The binder covers a mixed surface on its target, a bacterial DUF6894 domain-containing protein. A helix rich in acidic side chains lies beside a few strands and a charged loop, with hydrophobic residues scattered among the polar ones.

Target sequence: MPIFFIHSRRGGEIVRDVEGQELPGLEAAQAAATATVRELLADEIKHAKGPTLEAMIIADENGKELMTVRAKDILPEPLK

Starting antibody Fv: VH: DVQLVESGGGLVQPGGSRKLSCAASGFSFSIYGMHWVRQAPEKGLEWVAYIRLSESSKYYADTVKGRFTISRDNPKNTLFLQMTSLRSEDTAMYYCARGSSILYYNYYDLGVWGAGTTVTVSS VL: DIQLTQSPASLAVSLGQRVTISCRASESVRLDNKDYLQWYQQKPGQPPKLLIYAASKLQSGVPARFSGSGSGTDFSLNIHPVEEDDIAMYFCQQSLGRPKTFGGGTKLEIK

In silico complex, binder last:
Amino acid sequence: MPIFFIHSRRGGEIVRDVEGQELPGLEAAQAAATATVRELLADEIKHAKGPTLEAMIIADENGKELMTVRAKDILPEPLK
Amino acid sequence: DVQLVESGGGLVQPGGSRKLSCAASGFSFSIYGMHWVRQAPEKGLEWVAYIRLSESSKYYADTVKGRFTISRDNPKNTLFLQMTSLRSEDTAMYYCARGSSILYYNYYDLGVWGAGTTVTVSS
Amino acid sequence: DIQLTQSPASLAVSLGQRVTISCRASESVRLDNKDYLQWYQQKPGQPPKLLIYAASKLQSGVPARFSGSGSGTDFSLNIHPVEEDDIAMYFCQQSLGRPKTFGGGTKLEIK
């Protein structure tokens, strides 16, 4: 099963996912990243601390960026 | 105060099942990866399982793969370990531990530990 | 798996002396100039307690007489001066490789 790395971007900085996740494919990695964005945004709404999450970046084991999941694109229309 | 409290241990026969719980308080549970680590009597520490922020990202030691299931209920701030097909070598103190928040440094250090709950597998 | 070998397995020292505990990794635990190596203290009947993370960074609330050093594959925990409260097992742990692993532990006693 391929390994995907899901990094996050906040305040212009990248926090690297050094562990990675074994997932069946990019579609599954996108679903995992989307779920993570939702959890982080919900926490930010409750606590309003620090720089806001901007995006999560999905990369392969060689560091190639495959997809970016932007926090803006996950929010429901009334919250944008 | 940040706190982790395990429960659900006890005596169980070989082949039996047991579900451990870990109640978390004092922090934003849903943004931390969570771990189970065990320690057999008079032995070292063995990592058992890890769950990221959601149910889609779970990892297991080979010694428990296929027998143990880690899960979490974020609204209830609770981590679980469902154990099945228990063996005598599963006898240990089971700790839950909080990993790193993915919002900050991610060294995957285990900075908060519960006091543990003992599982004894004997015939 | 990245194996961690600690030495010595046990030692006894006098109060006030210096202790150095070694941890060697079978593969580098360094990525992007960061070392993914932690040290834990475990007193009898208690859970492990994080002392040092990222090889050399002192966890909040841990006395400055504890320090960590090393990089890549070779790491040390230093305790100076040793106090009675330091009687415990000490474990290193790597968090870069999969699975995460612990060293076999070092038992510290006071003469």

Residues are numbered sequentially along each chain, rather than by an antibody scheme. All structures and effects on binding described here were computed, and none was measured. Each variant was compared with the reference, the best design up to that point. The first reference was the starting Fv, which could not be placed reliably on the target.

## Variant 1: CDR-H2 and CDR-L3

Heavy-chain Y50I + light-chain K100F was predicted to impair binding. The pair removed an aromatic hydroxyl and a positive charge in favor of hydrophobic groups. Neither design had a dependable pose, so no particular contact could be blamed.

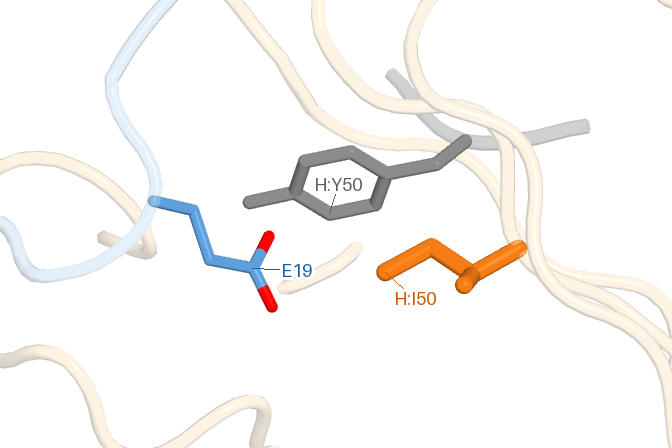
Heavy-chain Y50I near target E19, with the old side chain in gray, the new one in orange and the target in blue. The close-ups each come from a single predicted structure, whose polar contacts are dashed; a bond that most other predictions lack is treated as absent in the text.

## Variant 2: CDR-H1

Heavy-chain S28L was expected to reduce affinity. Leucine is bulkier than serine and lacks its hydroxyl. Either difference might have mattered, but the binding geometry remained uncertain.

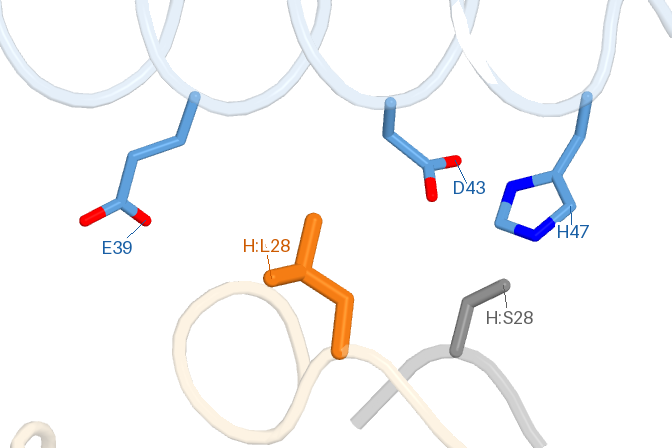
Heavy-chain S28L with target E39, D43 and H47.

## Variant 3: CDR-H3

Heavy-chain N106Q + Y108H left predicted binding about the same. Lengthening an amide and exchanging one polar ring for another did not settle the antibody's placement, and the reference stayed.

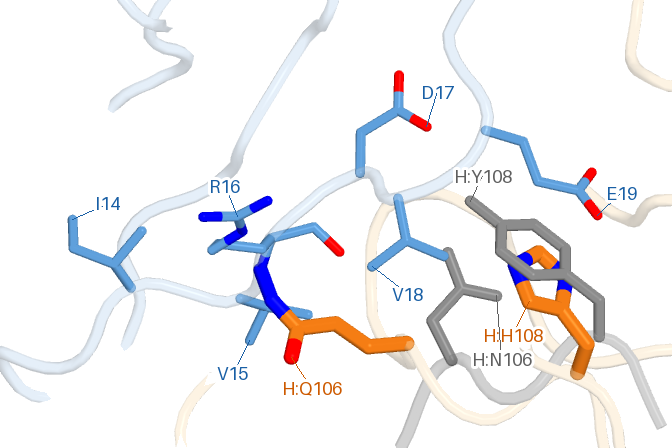
Heavy-chain N106Q + Y108H beside target residues I14 through E19.

## Variant 4: CDR-L3

For light-chain R98K + K100N, the predicted effect was negative. Position 98 kept its positive charge while position 100 became neutral, but there were no trustworthy contacts to explain the decline.

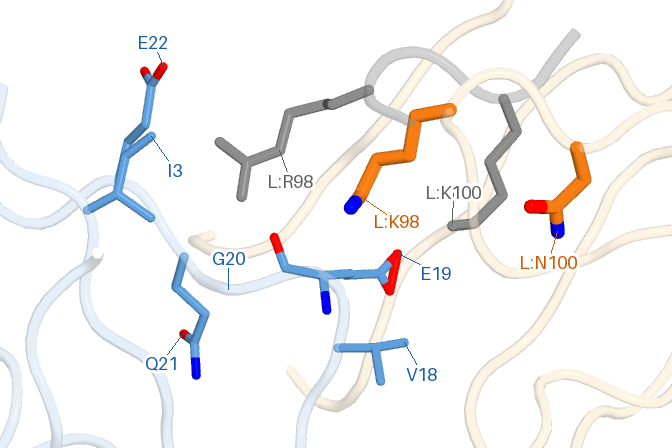
Light-chain R98K + K100N near target V18, E19, G20 and Q21.

## Variant 5: CDR-L3

Light-chain L96F made little difference to the prediction and was not kept. The side chain became aromatic while staying hydrophobic, and the pose was still unresolved.

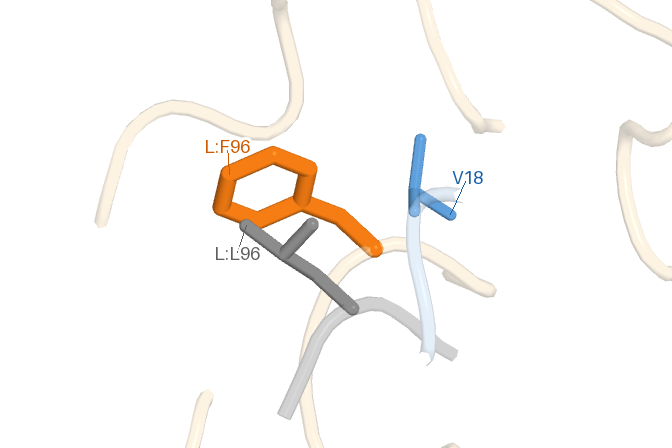
Light-chain L96F beside target V18.

## Variant 6: CDR-L1 and CDR-L3

Light-chain L31H + R98T was predicted to impair binding. One replacement made a hydrophobic site more polar, and the other removed a charge. With the placement in doubt, the cause was unclear.

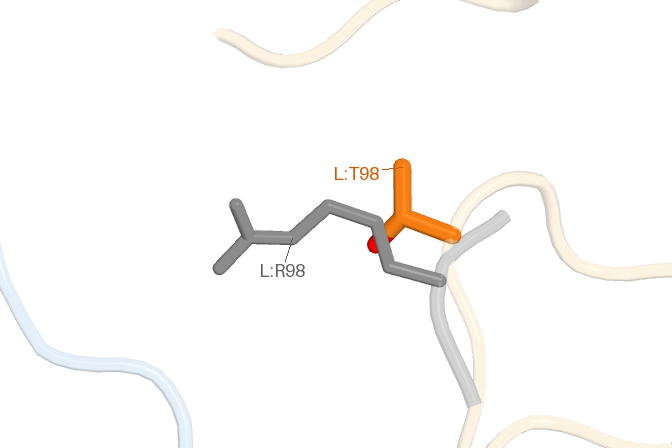
Light-chain R98T, with the old binder laid onto the new pose and no target residue close enough to draw.

## Variant 7: CDR-H1

Heavy-chain S28F had a negative predicted effect. Again no reliable pose emerged, but together with the leucine result, this suggested that large hydrophobic side chains suited the position poorly.

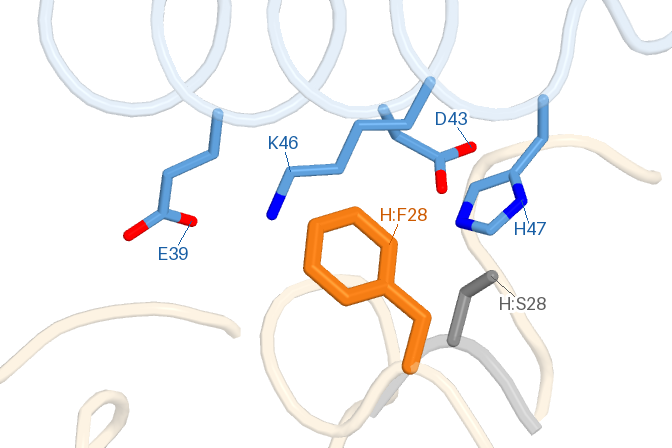
Heavy-chain S28F with target E39, D43, K46 and H47.

## Variant 8: CDR-H1 and CDR-L3

With heavy-chain I31L + light-chain K100R, expected affinity was essentially unchanged. Both replacements were conservative, and neither clarified where the antibody sat. The starting Fv remained the reference.

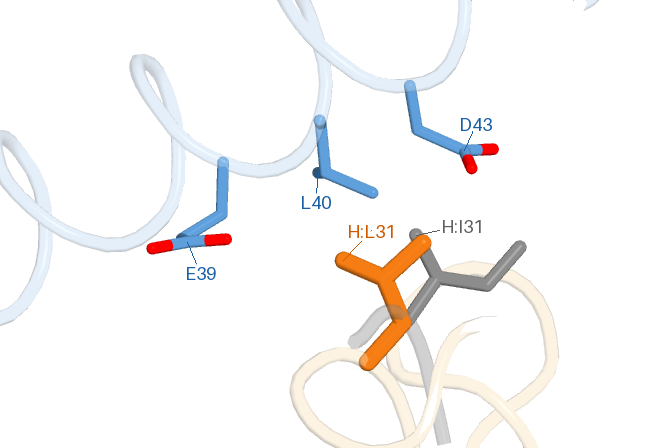
Heavy-chain I31L with target E39, L40 and D43.

## Variant 9: CDR-H2 and CDR-H3

Heavy-chain S57A + I102P was expected to enhance affinity greatly, and it became the reference. The antibody now took up a well-defined position. Heavy-chain P102 rested against L40 on the target helix, while heavy-chain A57 only grazed target Q21.

Proline offers a nonpolar ring to a leucine and also restricts the backbone, so it may have held CDR-H3 in a suitable shape. Because the replacements arrived together, neither could be credited alone.

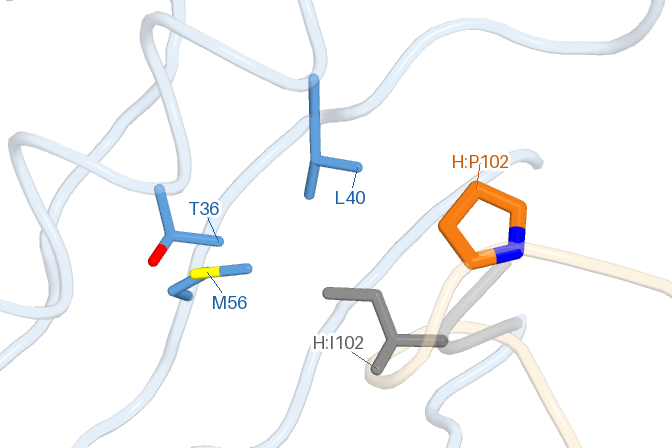
Heavy-chain I102P with target T36, L40 and M56.

## Variant 10: CDR-H1 and CDR-L1

The modelled interface improved with heavy-chain S28T + light-chain L31Y, and both were carried forward. Threonine preserved serine's hydrogen bond to target D43, a bond that the leucine and phenylalanine side chains tried earlier could not offer.

Light-chain L31 had lain against target R16, and tyrosine reached V18 as well. The broader ring plausibly covered the target loop better, although its contribution was not isolated.

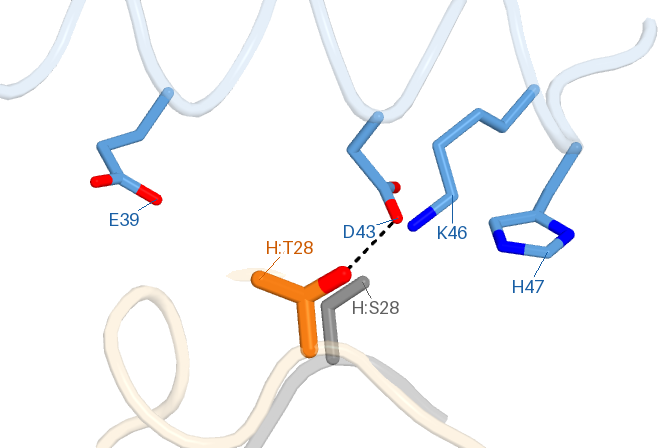
Heavy-chain S28T with target E39, D43, K46 and H47.

## Variant 11: CDR-H3 and CDR-L3

Heavy-chain N106R + light-chain R98L was predicted to impair binding severely. Where the asparagine had just brushed target V15, the new arginine pressed against V18 and E19 and formed a salt bridge with E19. Light-chain position 98 made only marginal contact with E19 before and after.

The pose also shifted. Heavy-chain T28 switched its hydrogen bonding from target D43 to E39, heavy-chain S30 lost its bond to E39, and heavy-chain I31 traded target L40 for A35. The new salt bridge may have come at the expense of the fit along the helix.

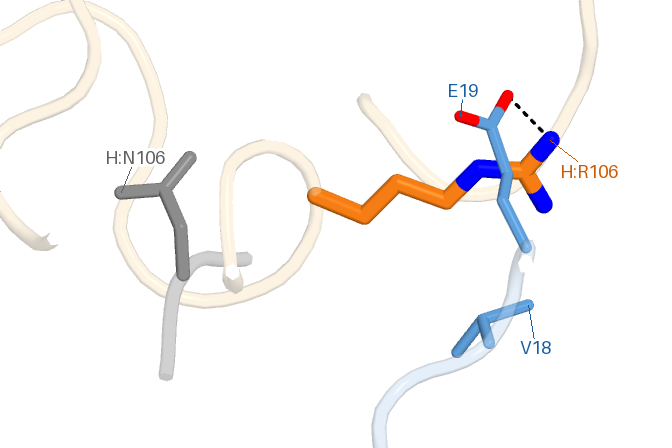
Heavy-chain N106R with target V18 and E19, the old binder laid onto the new pose.

## Variant 12: CDR-H3

With heavy-chain Y105F + N106I, the modelled interface deteriorated sharply. The tyrosine had nestled among target S8, R10, L40 and L53 and hydrogen-bonded to E44. Phenylalanine, lacking the hydroxyl, lost that bond and lay against S8, V15 and D17, while the isoleucine made fuller contact with V15.

Neighboring heavy-chain Y104 lost its backbone hydrogen bond to target S8 and its packing against T36. Gains elsewhere, at target Q21 and L40, did not compensate. The hydroxyl may have anchored the loop, though the isoleucine could also have disturbed it.

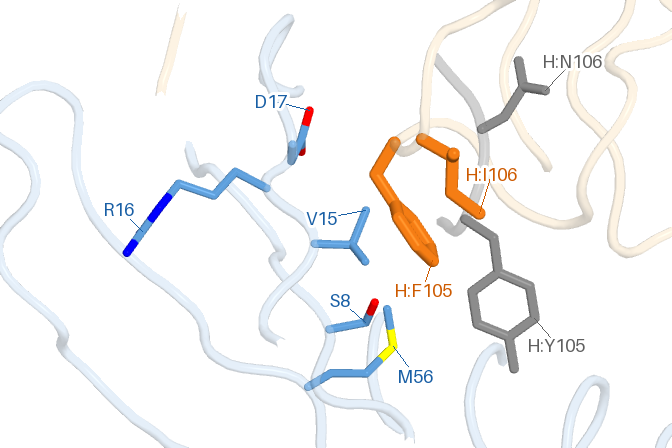
Heavy-chain Y105F + N106I with target S8, V15 and D17, the old binder laid onto the new pose.

## Variant 13: CDR-H1 and CDR-L1

Heavy-chain I31Y + light-chain D32F had a strongly negative predicted effect. In the reference, the isoleucine fitted against target E39, L40 and D43, and the aspartate formed a salt bridge with target R16. The variant could no longer be placed with confidence. Crowding at the helix, loss of the charge pair, or both could have been responsible.

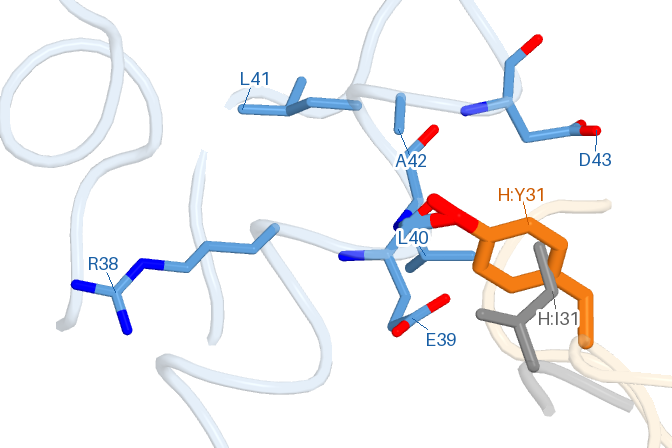
Heavy-chain I31Y beside target residues R38 through D43.

## Variant 14: CDR-H3

Heavy-chain N106S was predicted to improve binding and became the reference. Asparagine had scarcely reached target V15, and serine made no consistent contact at all.

The gains appeared elsewhere, as hydrogen bonds from heavy-chain Y50 to target E19, heavy-chain Y104 to target Q21, and heavy-chain Y108 to the backbone of target V18. A smaller residue probably let these tyrosines settle more closely. That reading fitted the lack of benefit from glutamine, arginine and isoleucine here, although each had come with a second replacement.

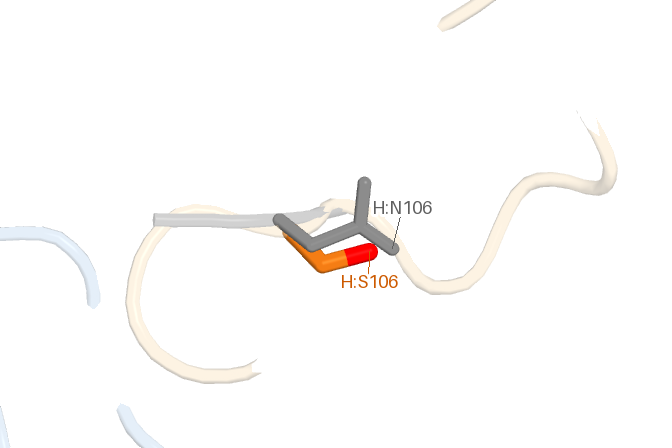
Heavy-chain N106S, with no target residue close enough to draw.

## Variant 15: CDR-H3

Heavy-chain L103G was expected to reduce affinity. The leucine had no persistent target contact, and glycine only skimmed target L40. Farther away, heavy-chain Y50 lost its hydrogen bond and packing with target E19, and heavy-chain R52 lost its salt bridge to the same residue.

New CDR-H2 contacts with target T36 and Q21 did not make up the difference. Glycine's flexibility may have loosened a loop that leucine had supported.

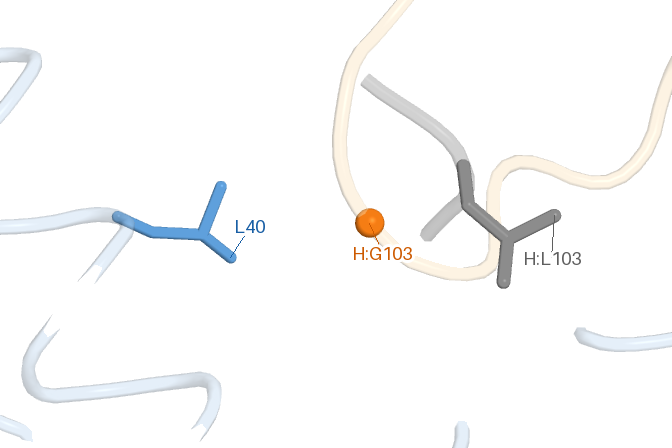
Heavy-chain L103G beside target L40.

## Variant 16: CDR-H1

The predicted effect of heavy-chain S30R was neutral, so the reference stayed. Serine's hydrogen bond to target E39 gave way to packing and a salt bridge with that glutamate. The cost of immobilizing and desolvating a long, charged side chain may have cancelled the benefit.

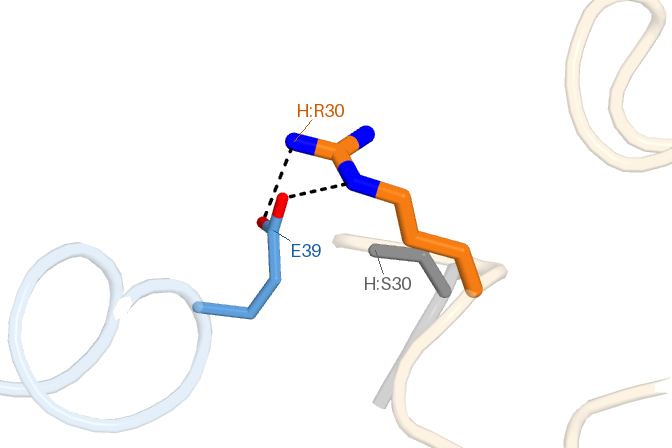
Heavy-chain S30R beside target E39.

## What the target wants

The best design overall was variant 14, carrying heavy-chain S28T + S57A + I102P + N106S and light-chain L31Y. It had a confidently modelled interface and was predicted to bind far better than the starting Fv.

Final sequence: VH: DVQLVESGGGLVQPGGSRKLSCAASGFTFSIYGMHWVRQAPEKGLEWVAYIRLSESAKYYADTVKGRFTISRDNPKNTLFLQMTSLRSEDTAMYYCARGSSPLYYSYYDLGVWGAGTTVTVSS VL: DIQLTQSPASLAVSLGQRVTISCRASESVRYDNKDYLQWYQQKPGQPPKLLIYAASKLQSGVPARFSGSGSGTDFSLNIHPVEEDDIAMYFCQQSLGRPKTFGGGTKLEIK

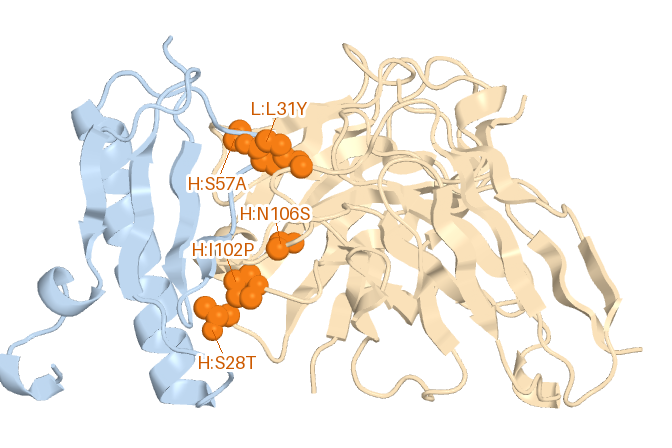
The whole final complex, with the target in pale blue, the binder in pale orange and the side chains that differ from the start as orange spheres.

Along the target helix, the predictions favored small hydroxyl side chains at heavy-chain 28 and 30, bonding to D43 and E39, with arginine an equal alternative at 30. Heavy-chain I31 and P102 supplied compact nonpolar surfaces against target L40. Heavy-chain Y104 and Y105 spanned the strands and helix, combining ring packing with hydrogen bonds to target S8, Q21 and E44.

Around the target loop, the favored design paired complementary charges with aromatic cover. Heavy-chain R52 met target D17 and E19, with heavy-chain Y50 and light-chain K100 also engaging E19. Light-chain D32 paired with target R16, while light-chain Y31, Y36 and L96 and heavy-chain Y108 surrounded V18.

The predictions also favored a small serine at heavy-chain 106 and leucine over glycine at 103, even though neither steadily touched the target. They argued against bulky hydrophobic residues at heavy-chain 28. Less certainly, since the evidence came from paired replacements, they discouraged removing the hydroxyl of heavy-chain Y50 or Y105, putting a large ring at heavy-chain 31, or neutralizing light-chain D32 or K100. An added salt bridge was no guarantee of better predicted binding, especially when existing contacts were displaced.